# Substitutions in a minibinder against a fasciclin domain-containing protein

The target is a fasciclin domain-containing protein from Pseudomonadota.

Target sequence: MIGGQAMLPDRDILENMTSSPMHSTLVAALKDSGVAAALKANGQFTIFAPTNAAMASGTQNKSTLARRMSYLIVPGKYDSQALLRLINEAGGDARLRTAEGGTLVARMNGPTNIVVMDEKGNTADIAIYDVRDKNGIIHVVDRALEPSGAARQVAAN

Starting binder sequence: SEKFIAVLMIRMMILQVIYGLPEFDLEFAREQLERMKAVAEKRGGEEFKESLETIEEMLRKAGEGDKDEVKRLMIDFYNKLTDEFEKELAKLD

The two are predicted to dock like this:
């Protein structure tokens, strides 16, 4: 349970986050930025969700709220097993393309811990893995994750 | 704004098609394309209608040998939407 409320797999990400008293700052930011509406889209999403404490202790970032909020969302279903597989396949650093267009890097920190590194060099521990939702996965992180800024092009691979 | 939301949603749906599965899947691409069209119509992305219809026509005709071309068209559209995403972000400052 997160913040004394059950996260229910038949509820979507935004519904579950709204029920979490530890994520009230994030929910307000998602709504104020307009990004919350995008989480109602069809498809599967993974959100790296900083707690209120993580949001309060974050560094100053001059990016707009909408950019910062969309950076926390990775389109696709990346539970811990998927992250471990991607880390192993990539030889240590799994690159995740965010809705903002920038990249988060997942890597192992020790034998059992996955950390996520942002474009500013901040590294967050995943404090709670694999909160399952109707439309994806919530990973609770202990640090705000920040984009570097400008939009990214996608190369044909 | 509704257009910001539309651009963000369409960009995310393209990313799901390109990266969301182990291999590029034509049927999933077709399904997501229909959803992109609905978002553009509902939320103010009418200027992208021609691009979406071009990709839709390619997808209707596509077989397994056409996956690279469909993927390239979707990436080109994603990159065009990146300019629009930045424009909409600037309005929110």
């Amino acid at each position: 349970m997160i913040g004394g409320q059950a996260m229910l797999p038949d509820r979507d990400i935004l519904e579950n986050m709204t029920s979490s008293p530890m994520h009230s700052t994030l929910v307000a930011a998602l709504k104020d930025s307009g990004v919350a509406a995008a989480l109602k889209a069809n498809g599967q999403f993974t959100i790296f969700a900083p707690t209120n404490a993580a949001m309060a202790s974050g560094t100053q970032n001059k990016s707009t709220l909408a950019r910062r909020m969309s950076y926390l969302i990775v389109p696709g279903k990346y539970d811990s097993q998927a992250l471990l597989r991607l880390i192993n396949e990539a030889g240590g650093d799994a690159r995740l393309r965010t809705a903002e267009g920038g990249t988060l890097v997942a890597r192992m920190n020790g034998p059992t811990n996955i950390v996520v590194m942002d474009e500013k060099g901040n590294t967050a521990d995943i404090a709670i893995y694999d909160v399952r939702d109707k439309n994806g996965i919530i990973h609770v992180v202990d640090r705000a994750l920040e984009p570097s800024g400008a939009a990214r092009q996608v190369a044909a691979n | 704004s509704e257009k910001f939301i539309a651009v963000l949603m369409i960009r995310m749906m393209i990313l799901q098609v390109i990266y969301g599965l182990p291999e590029f899947d034509l049927e999933f691409a077709r399904e997501q394309l229909e959803r992109m069209k609905a978002v553009a119509e509902k939320r103010g992305g009418e200027e992208f209608k021609e691009s979406l219809e071009t990709i839709e026509e390619m997808l209707r005709k596509a077989g397994e040998g056409d996956k690279d071309e469909v993927k390239r068209l979707m990436i080109d559209f994603y990159n065009k939407l990146t300019d629009e995403f930045e424009k909409e972000l600037a309005k929110l400052d």

All structures and effects on binding described here are computed, and none has been tested by experiment.

## Binder helices 1, 2 and 4

The first mutant has arginine in place of Leu8, a residue of binder helix 1 that rests against the target's Val35, Ala38 and Ala99. It is a far poorer predicted binder than the starting design, which remains the running best. No reliable bound arrangement emerges, probably because this nonpolar patch offers nothing to compensate a buried charge.

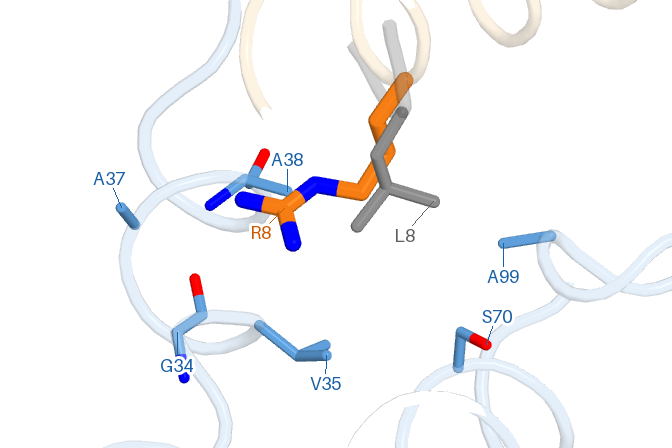
Arginine in place of Leu8, overlaid on the earlier design's pose near target Val35, Ala38 and Ala99, with the old side chain gray, the new one orange and target residues blue. Only one of the repeated predictions is pictured each time, with dashes for its possible hydrogen bonds; only those that persist from model to model count as bonds in the text.

Valine in place of Ala40 alters a helix 2 position with no persistent target contact. The substitution is predicted to be advantageous, and the mutant becomes the running best. Val40 also stays off the target, although binder Arg11 gains a hydrogen bond to the backbone of target Ala99. Any benefit is presumably indirect, perhaps through packing within the binder.

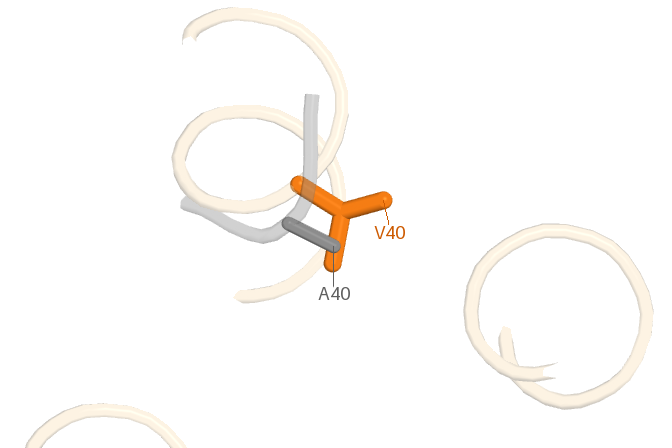
Valine in place of Ala40, with no target residue near enough to draw.

In helix 4, proline is tried in place of Phe85, which lies against target Glu100. This is expected to hurt greatly and is not kept. Pro85 makes no lasting contact, and the binder shifts, with its Phe4, Ile5 and Leu8 leaving target Val35, Ala37 and Ala38, respectively. New contacts form, including a salt bridge from binder Glu84 to target Arg67, but proline probably distorts the helix as well as removing the aromatic ring.

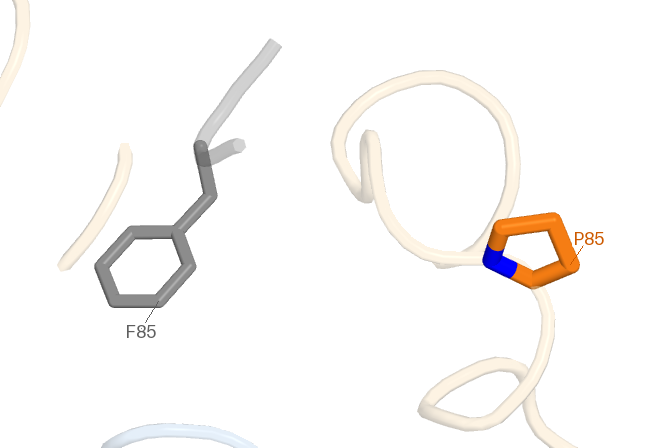
Proline in place of Phe85, with the old binder overlaid on the new pose and no target residue within drawing range.

## The target's Phe45 patch and C-terminal loop

Glutamine in place of Met12 changes a helix 1 residue nestled among target Ala38, Phe45, Pro75 and Ala99. The mutant is expected to be a much weaker binder. Gln12 retains only Phe45, and binder Phe4, Leu8 and Met9 each lose a contact. A polar amide seems ill suited to this hydrophobic site.

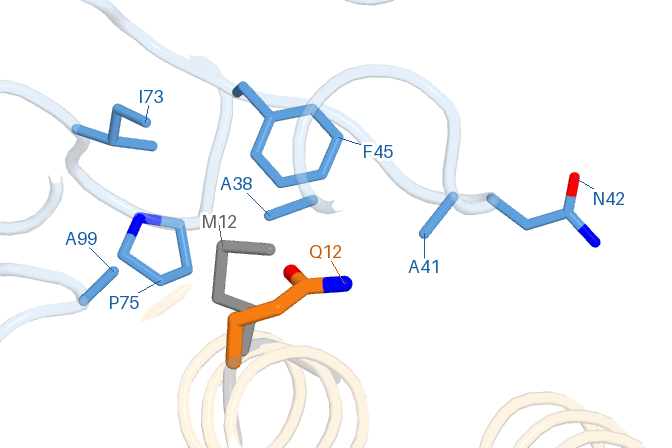
Glutamine in place of Met12, beside target Ala38, Phe45, Pro75 and Ala99.

Leucine in place of Met12 presents a branched hydrocarbon to the same residues. It is predicted to be damaging, though less so than glutamine, and methionine stays. Leu12 keeps Ala38, Phe45 and Ala99 but misses Pro75, and the same neighboring contacts disappear. Hydrophobicity alone appears insufficient, with methionine's reach and flexibility probably also contributing.

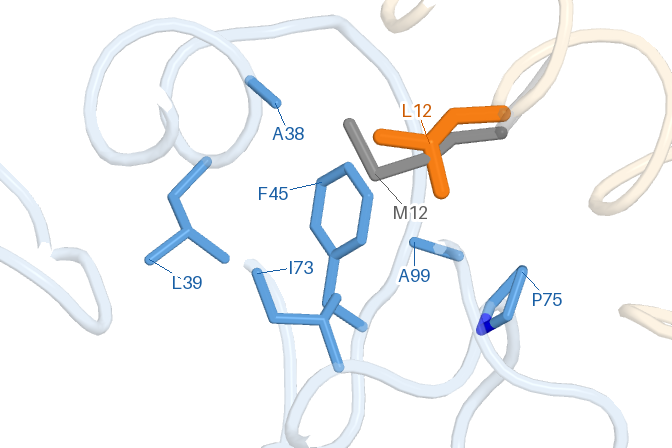
Leucine in place of Met12, among target Ala38, Phe45, Pro75 and Ala99.

The next mutant carries tyrosine in place of Asn79, a helix 4 residue that hydrogen-bonds to target Gln153 and the backbone of Val154. It is a poorer predicted binder than the running best. Tyr79 touches Ala155 instead, and binder Ile75 and Tyr78 lose hold of Val154. The bulky ring likely displaces a loop that the small amide holds in position.

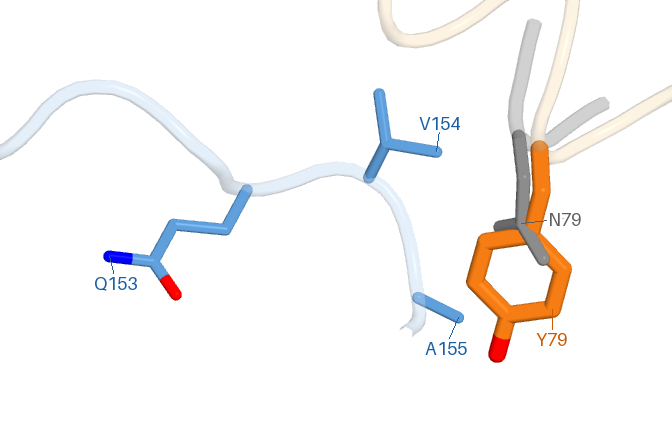
Tyrosine in place of Asn79, next to target Gln153, Val154 and Ala155.

## The helix 1 face and its flanks

Phenylalanine in place of Gln16 alters a helix 1 side chain that touches target Pro75 and hydrogen-bonds to the backbone of Gln44. The substitution is predicted to be severely damaging. Phe16 lies against Pro75 and Gly76, but this packing apparently cannot make up for the missing hydrogen bond.

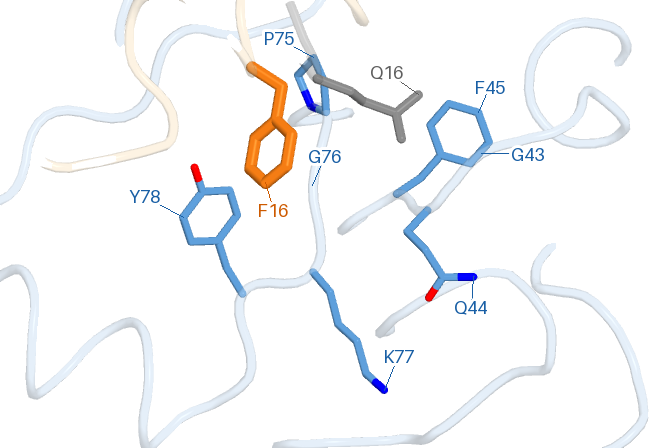
Phenylalanine in place of Gln16, near target Gln44, Pro75 and Gly76.

Leucine in place of Gln16 puts a smaller nonpolar group at the same site. This is expected to hurt, although less than phenylalanine, so the running best is unchanged. Leu16 contacts target Phe45 and Pro75 but offers the Gln44 backbone no partner, again suggesting that the polar interaction matters.

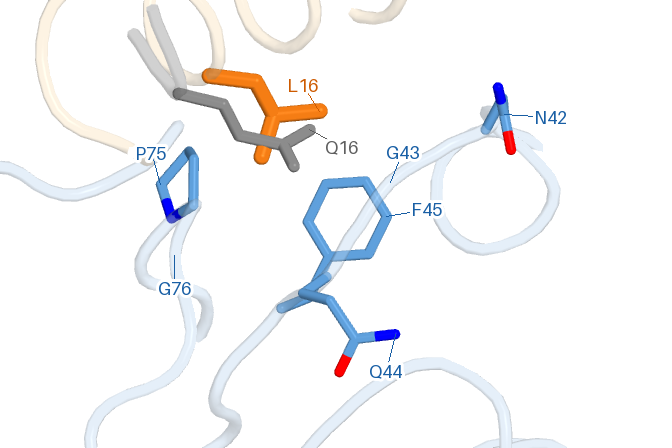
Leucine in place of Gln16, near target Gln44, Phe45 and Pro75.

One residue earlier, phenylalanine is introduced in place of Leu15, which sits against target Pro75 and Arg97. The result is a far poorer predicted binder, and no dependable bound structure is obtained. The rigid ring may be too large for the space that leucine fills.

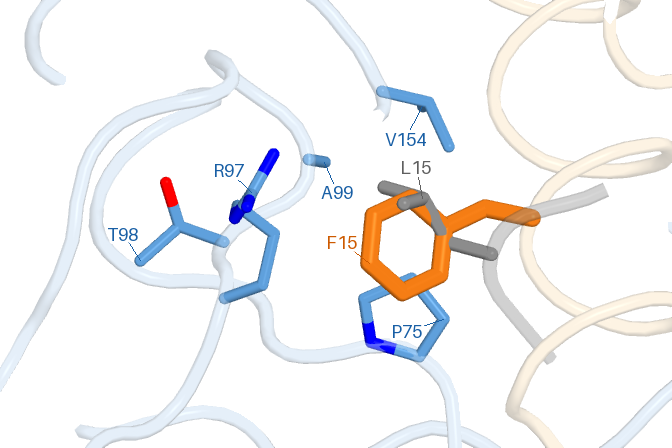
Phenylalanine in place of Leu15, by target Pro75 and Arg97.

Leucine in place of Met9 modifies the helix 1 contact with target Ala38 and Ala41. The mutant is expected to be a weaker binder and is set aside. Leu9 touches the same alanines, so the contacts do not explain the difference.

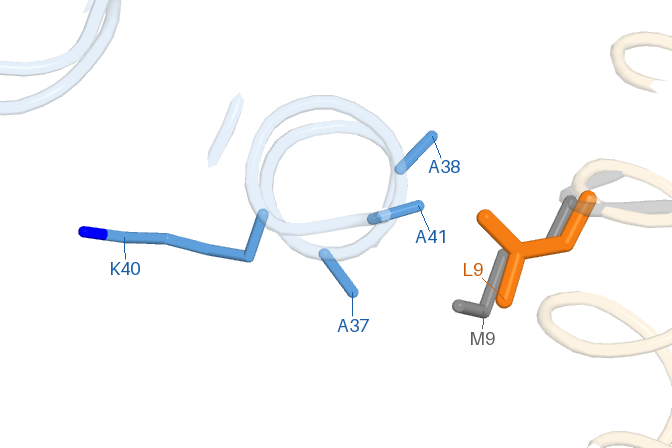
Leucine in place of Met9, opposite target Ala38 and Ala41.

Near the start of helix 1, methionine in place of Ile5 lengthens a side chain that meets target Ala37. It is expected to hurt considerably. Met5 reaches both Gly34 and Ala37, but binder Leu8 and Arg11 lose their contacts with target Ala99, and Met9 parts from Ala38. The longer chain may unseat the helix.

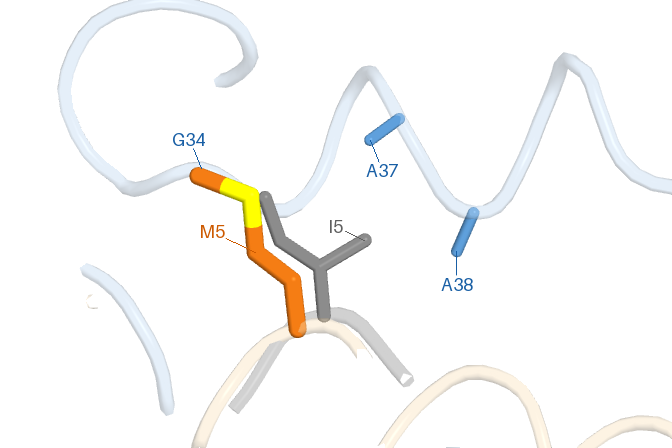
Methionine in place of Ile5, against target Gly34 and Ala37.

On the helix 4 flank, tryptophan in place of Ile75 enlarges a residue lying along target Val154, Ala155 and Ala156. This is predicted to be damaging, and isoleucine is retained. Trp75 touches only Asn157, and binder Asn79 loses its hydrogen bond to Gln153. Although contacts appear around target Arg152, the indole probably forces the target's tail into a less favorable position.

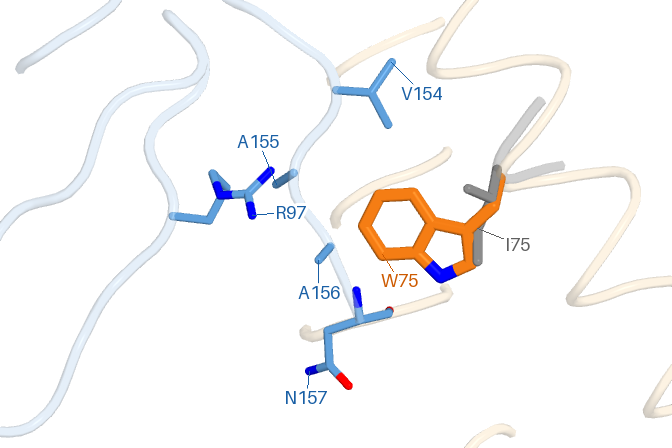
Tryptophan in place of Ile75, alongside target Val154 through Asn157.

Glutamate in place of Gln16 adds a charge, with little change in shape, to the residue that meets target Pro75 and the Gln44 backbone. The mutant is a better predicted binder and becomes the running best, carrying Val40 with it. Glu16 preserves the backbone hydrogen bond and settles against Gly43 and Gln44. A carboxylate may accept a bond from the backbone NH more effectively than an amide does.

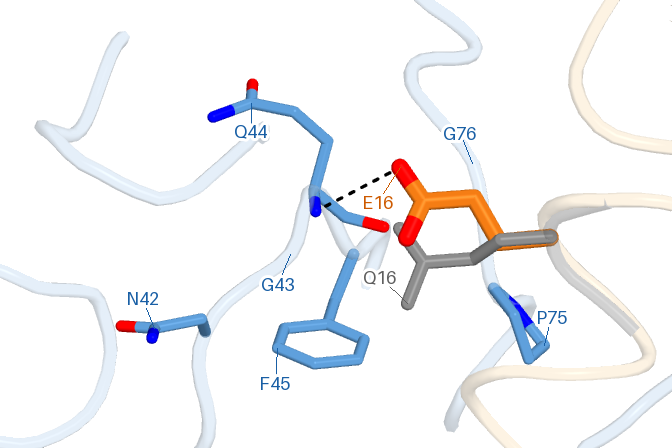
Glutamate in place of Gln16, beside target Gly43, Gln44 and Pro75.

## The binder's C-terminal end

Arginine in place of Lys87 conserves the charge at a helix 4 position with no regular target contact. The substitution is expected to help and joins the running best. Arg87 likewise stays clear of the target, but binder Leu89 now meets target Ser63, and Leu92 meets Lys62 and Ser63. Meanwhile, binder Phe4 and Phe85 lose target Val35 and Glu100, respectively. The gain may come indirectly from better seating of the helix end.

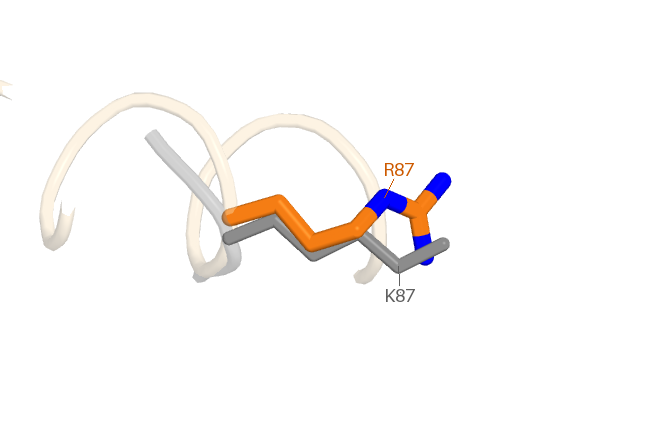
Arginine in place of Lys87, too far from the target for any of its residues to be drawn.

Glutamine in place of Asp93 changes the binder's terminal residue, which in the running best touches target Asn61 and hydrogen-bonds to Ser63 and the backbones of Lys62 and Ser63. This mutant is expected to be a weaker binder. Gln93 finds no stable partner, and Leu89 and Leu92 lose their recently gained contacts, although those of Phe4 and Phe85 return. Aspartate probably caps the start of the target helix, a role that suits a short, negative side chain.

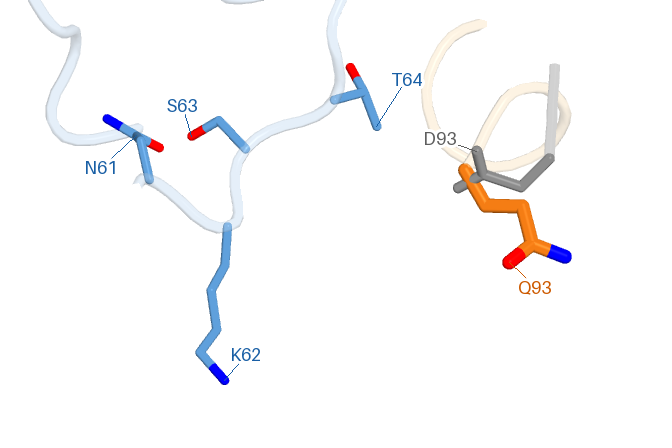
Glutamine in place of Asp93, near target Asn61, Lys62 and Ser63.

Arginine in place of Glu86 reverses the charge of a helix 4 residue that forms a salt bridge with target Arg67 and touches Ala151. It is predicted to be highly damaging and is not carried forward. Arg86 only grazes Ala150 and Ala151, and binder Leu89, Leu92 and Asp93 each give up a contact. Repulsion from Arg67 likely loosens this end of the helix.

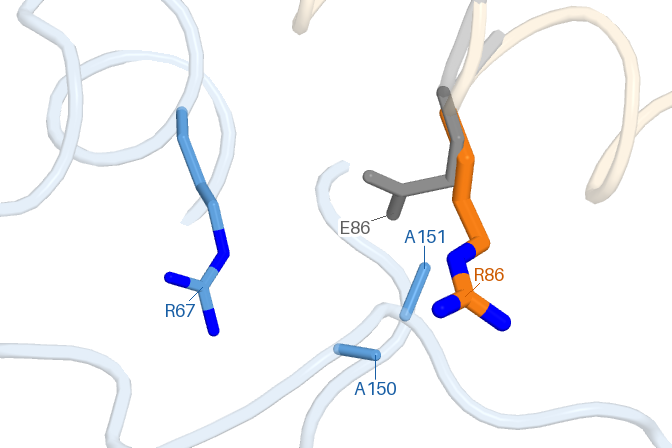
Arginine in place of Glu86, near target Arg67, Ala150 and Ala151.

## The target's Asn42–Gln44 loop

Glutamate in place of Arg35 reverses a charge on helix 2, where the arginine leans on target Asn42. The mutant is expected to be a stronger binder and takes over as the running best. Glu35 still touches Asn42, while binder Phe4 regains target Val35, Met12 reaches Leu39 and Met13 reaches Ala41. Helix 1 seems to sit more snugly, though the contacts do not show why glutamate has this effect.

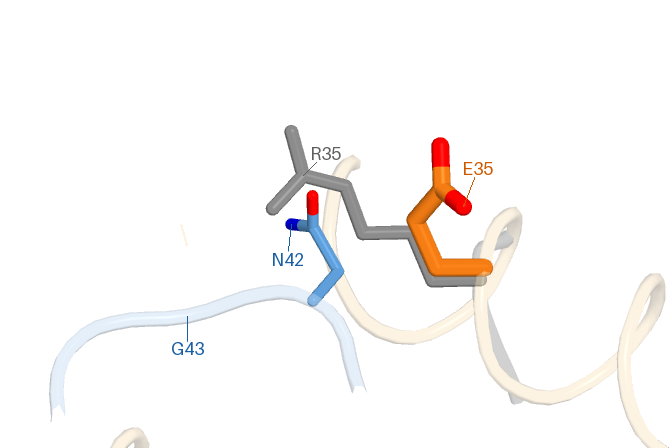
Glutamate in place of Arg35, next to target Asn42 and Gly43.

Isoleucine in place of Glu16 changes a residue that now contacts target Gly43, Gln44 and Pro75 and hydrogen-bonds to the Gln44 backbone. This gives a much poorer predicted binder, so glutamate stays. Ile16 touches Gly43, Phe45 and Pro75 without the hydrogen bond, and binder Met12, Met13 and Tyr19 each lose a contact. As with phenylalanine and leucine, nonpolar packing seems a poor exchange for that bond.

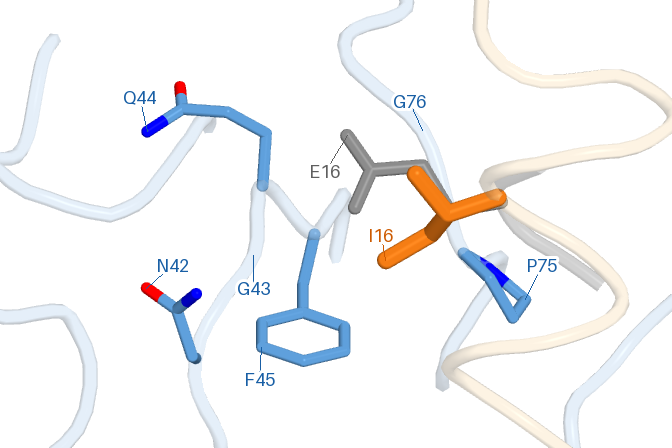
Isoleucine in place of Glu16, by target Gly43, Gln44, Phe45 and Pro75.

## The interface as a whole

The best design overall combines Glu16, Glu35, Val40 and Arg87. It is a far better predicted binder than the starting design, and its interface is modeled with confidence.

Final binder sequence: SEKFIAVLMIRMMILEVIYGLPEFDLEFAREQLEEMKAVVEKRGGEEFKESLETIEEMLRKAGEGDKDEVKRLMIDFYNKLTDEFERELAKLD

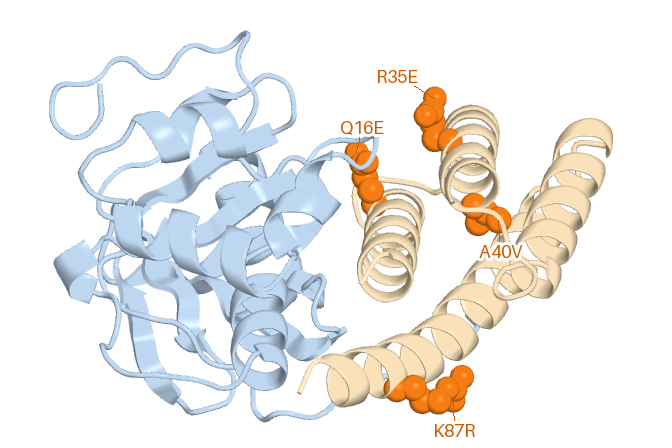
The final complex, with the target pale blue, the binder pale orange and the side chains that differ from the start shown as orange spheres.

The predictions favor a closely fitted hydrophobic face on binder helix 1. Ile5, Leu8 and Met9 cover the target surface around Ala37 and Ala38, Met12 fills the patch by Phe45, Pro75 and Ala99, and Leu15 meets Pro75 and Arg97. On helix 4, Ile75 and Tyr78 support target Val154, and Phe85 rests on Glu100.

Around this face, the models prefer well-placed polar groups: Glu16 at the target's Gln44 backbone, Asn79 at Gln153 and Val154, Glu86 opposite Arg67, and Asp93 at Lys62 and Ser63. Glutamate is also preferred to arginine at binder position 35, while Val40 and Arg87 suggest that residues outside the interface can improve predicted binding.

The predictions argue against charged or polar groups at binder positions 8 and 12, large aromatics at 15, 75 and 79, nonpolar residues at 16, proline at 85 and a positive charge facing target Arg67. Even the conservative hydrophobic substitutions at 5, 9 and 12 are expected to weaken binding, so this target appears to select for side-chain shape as well as chemistry.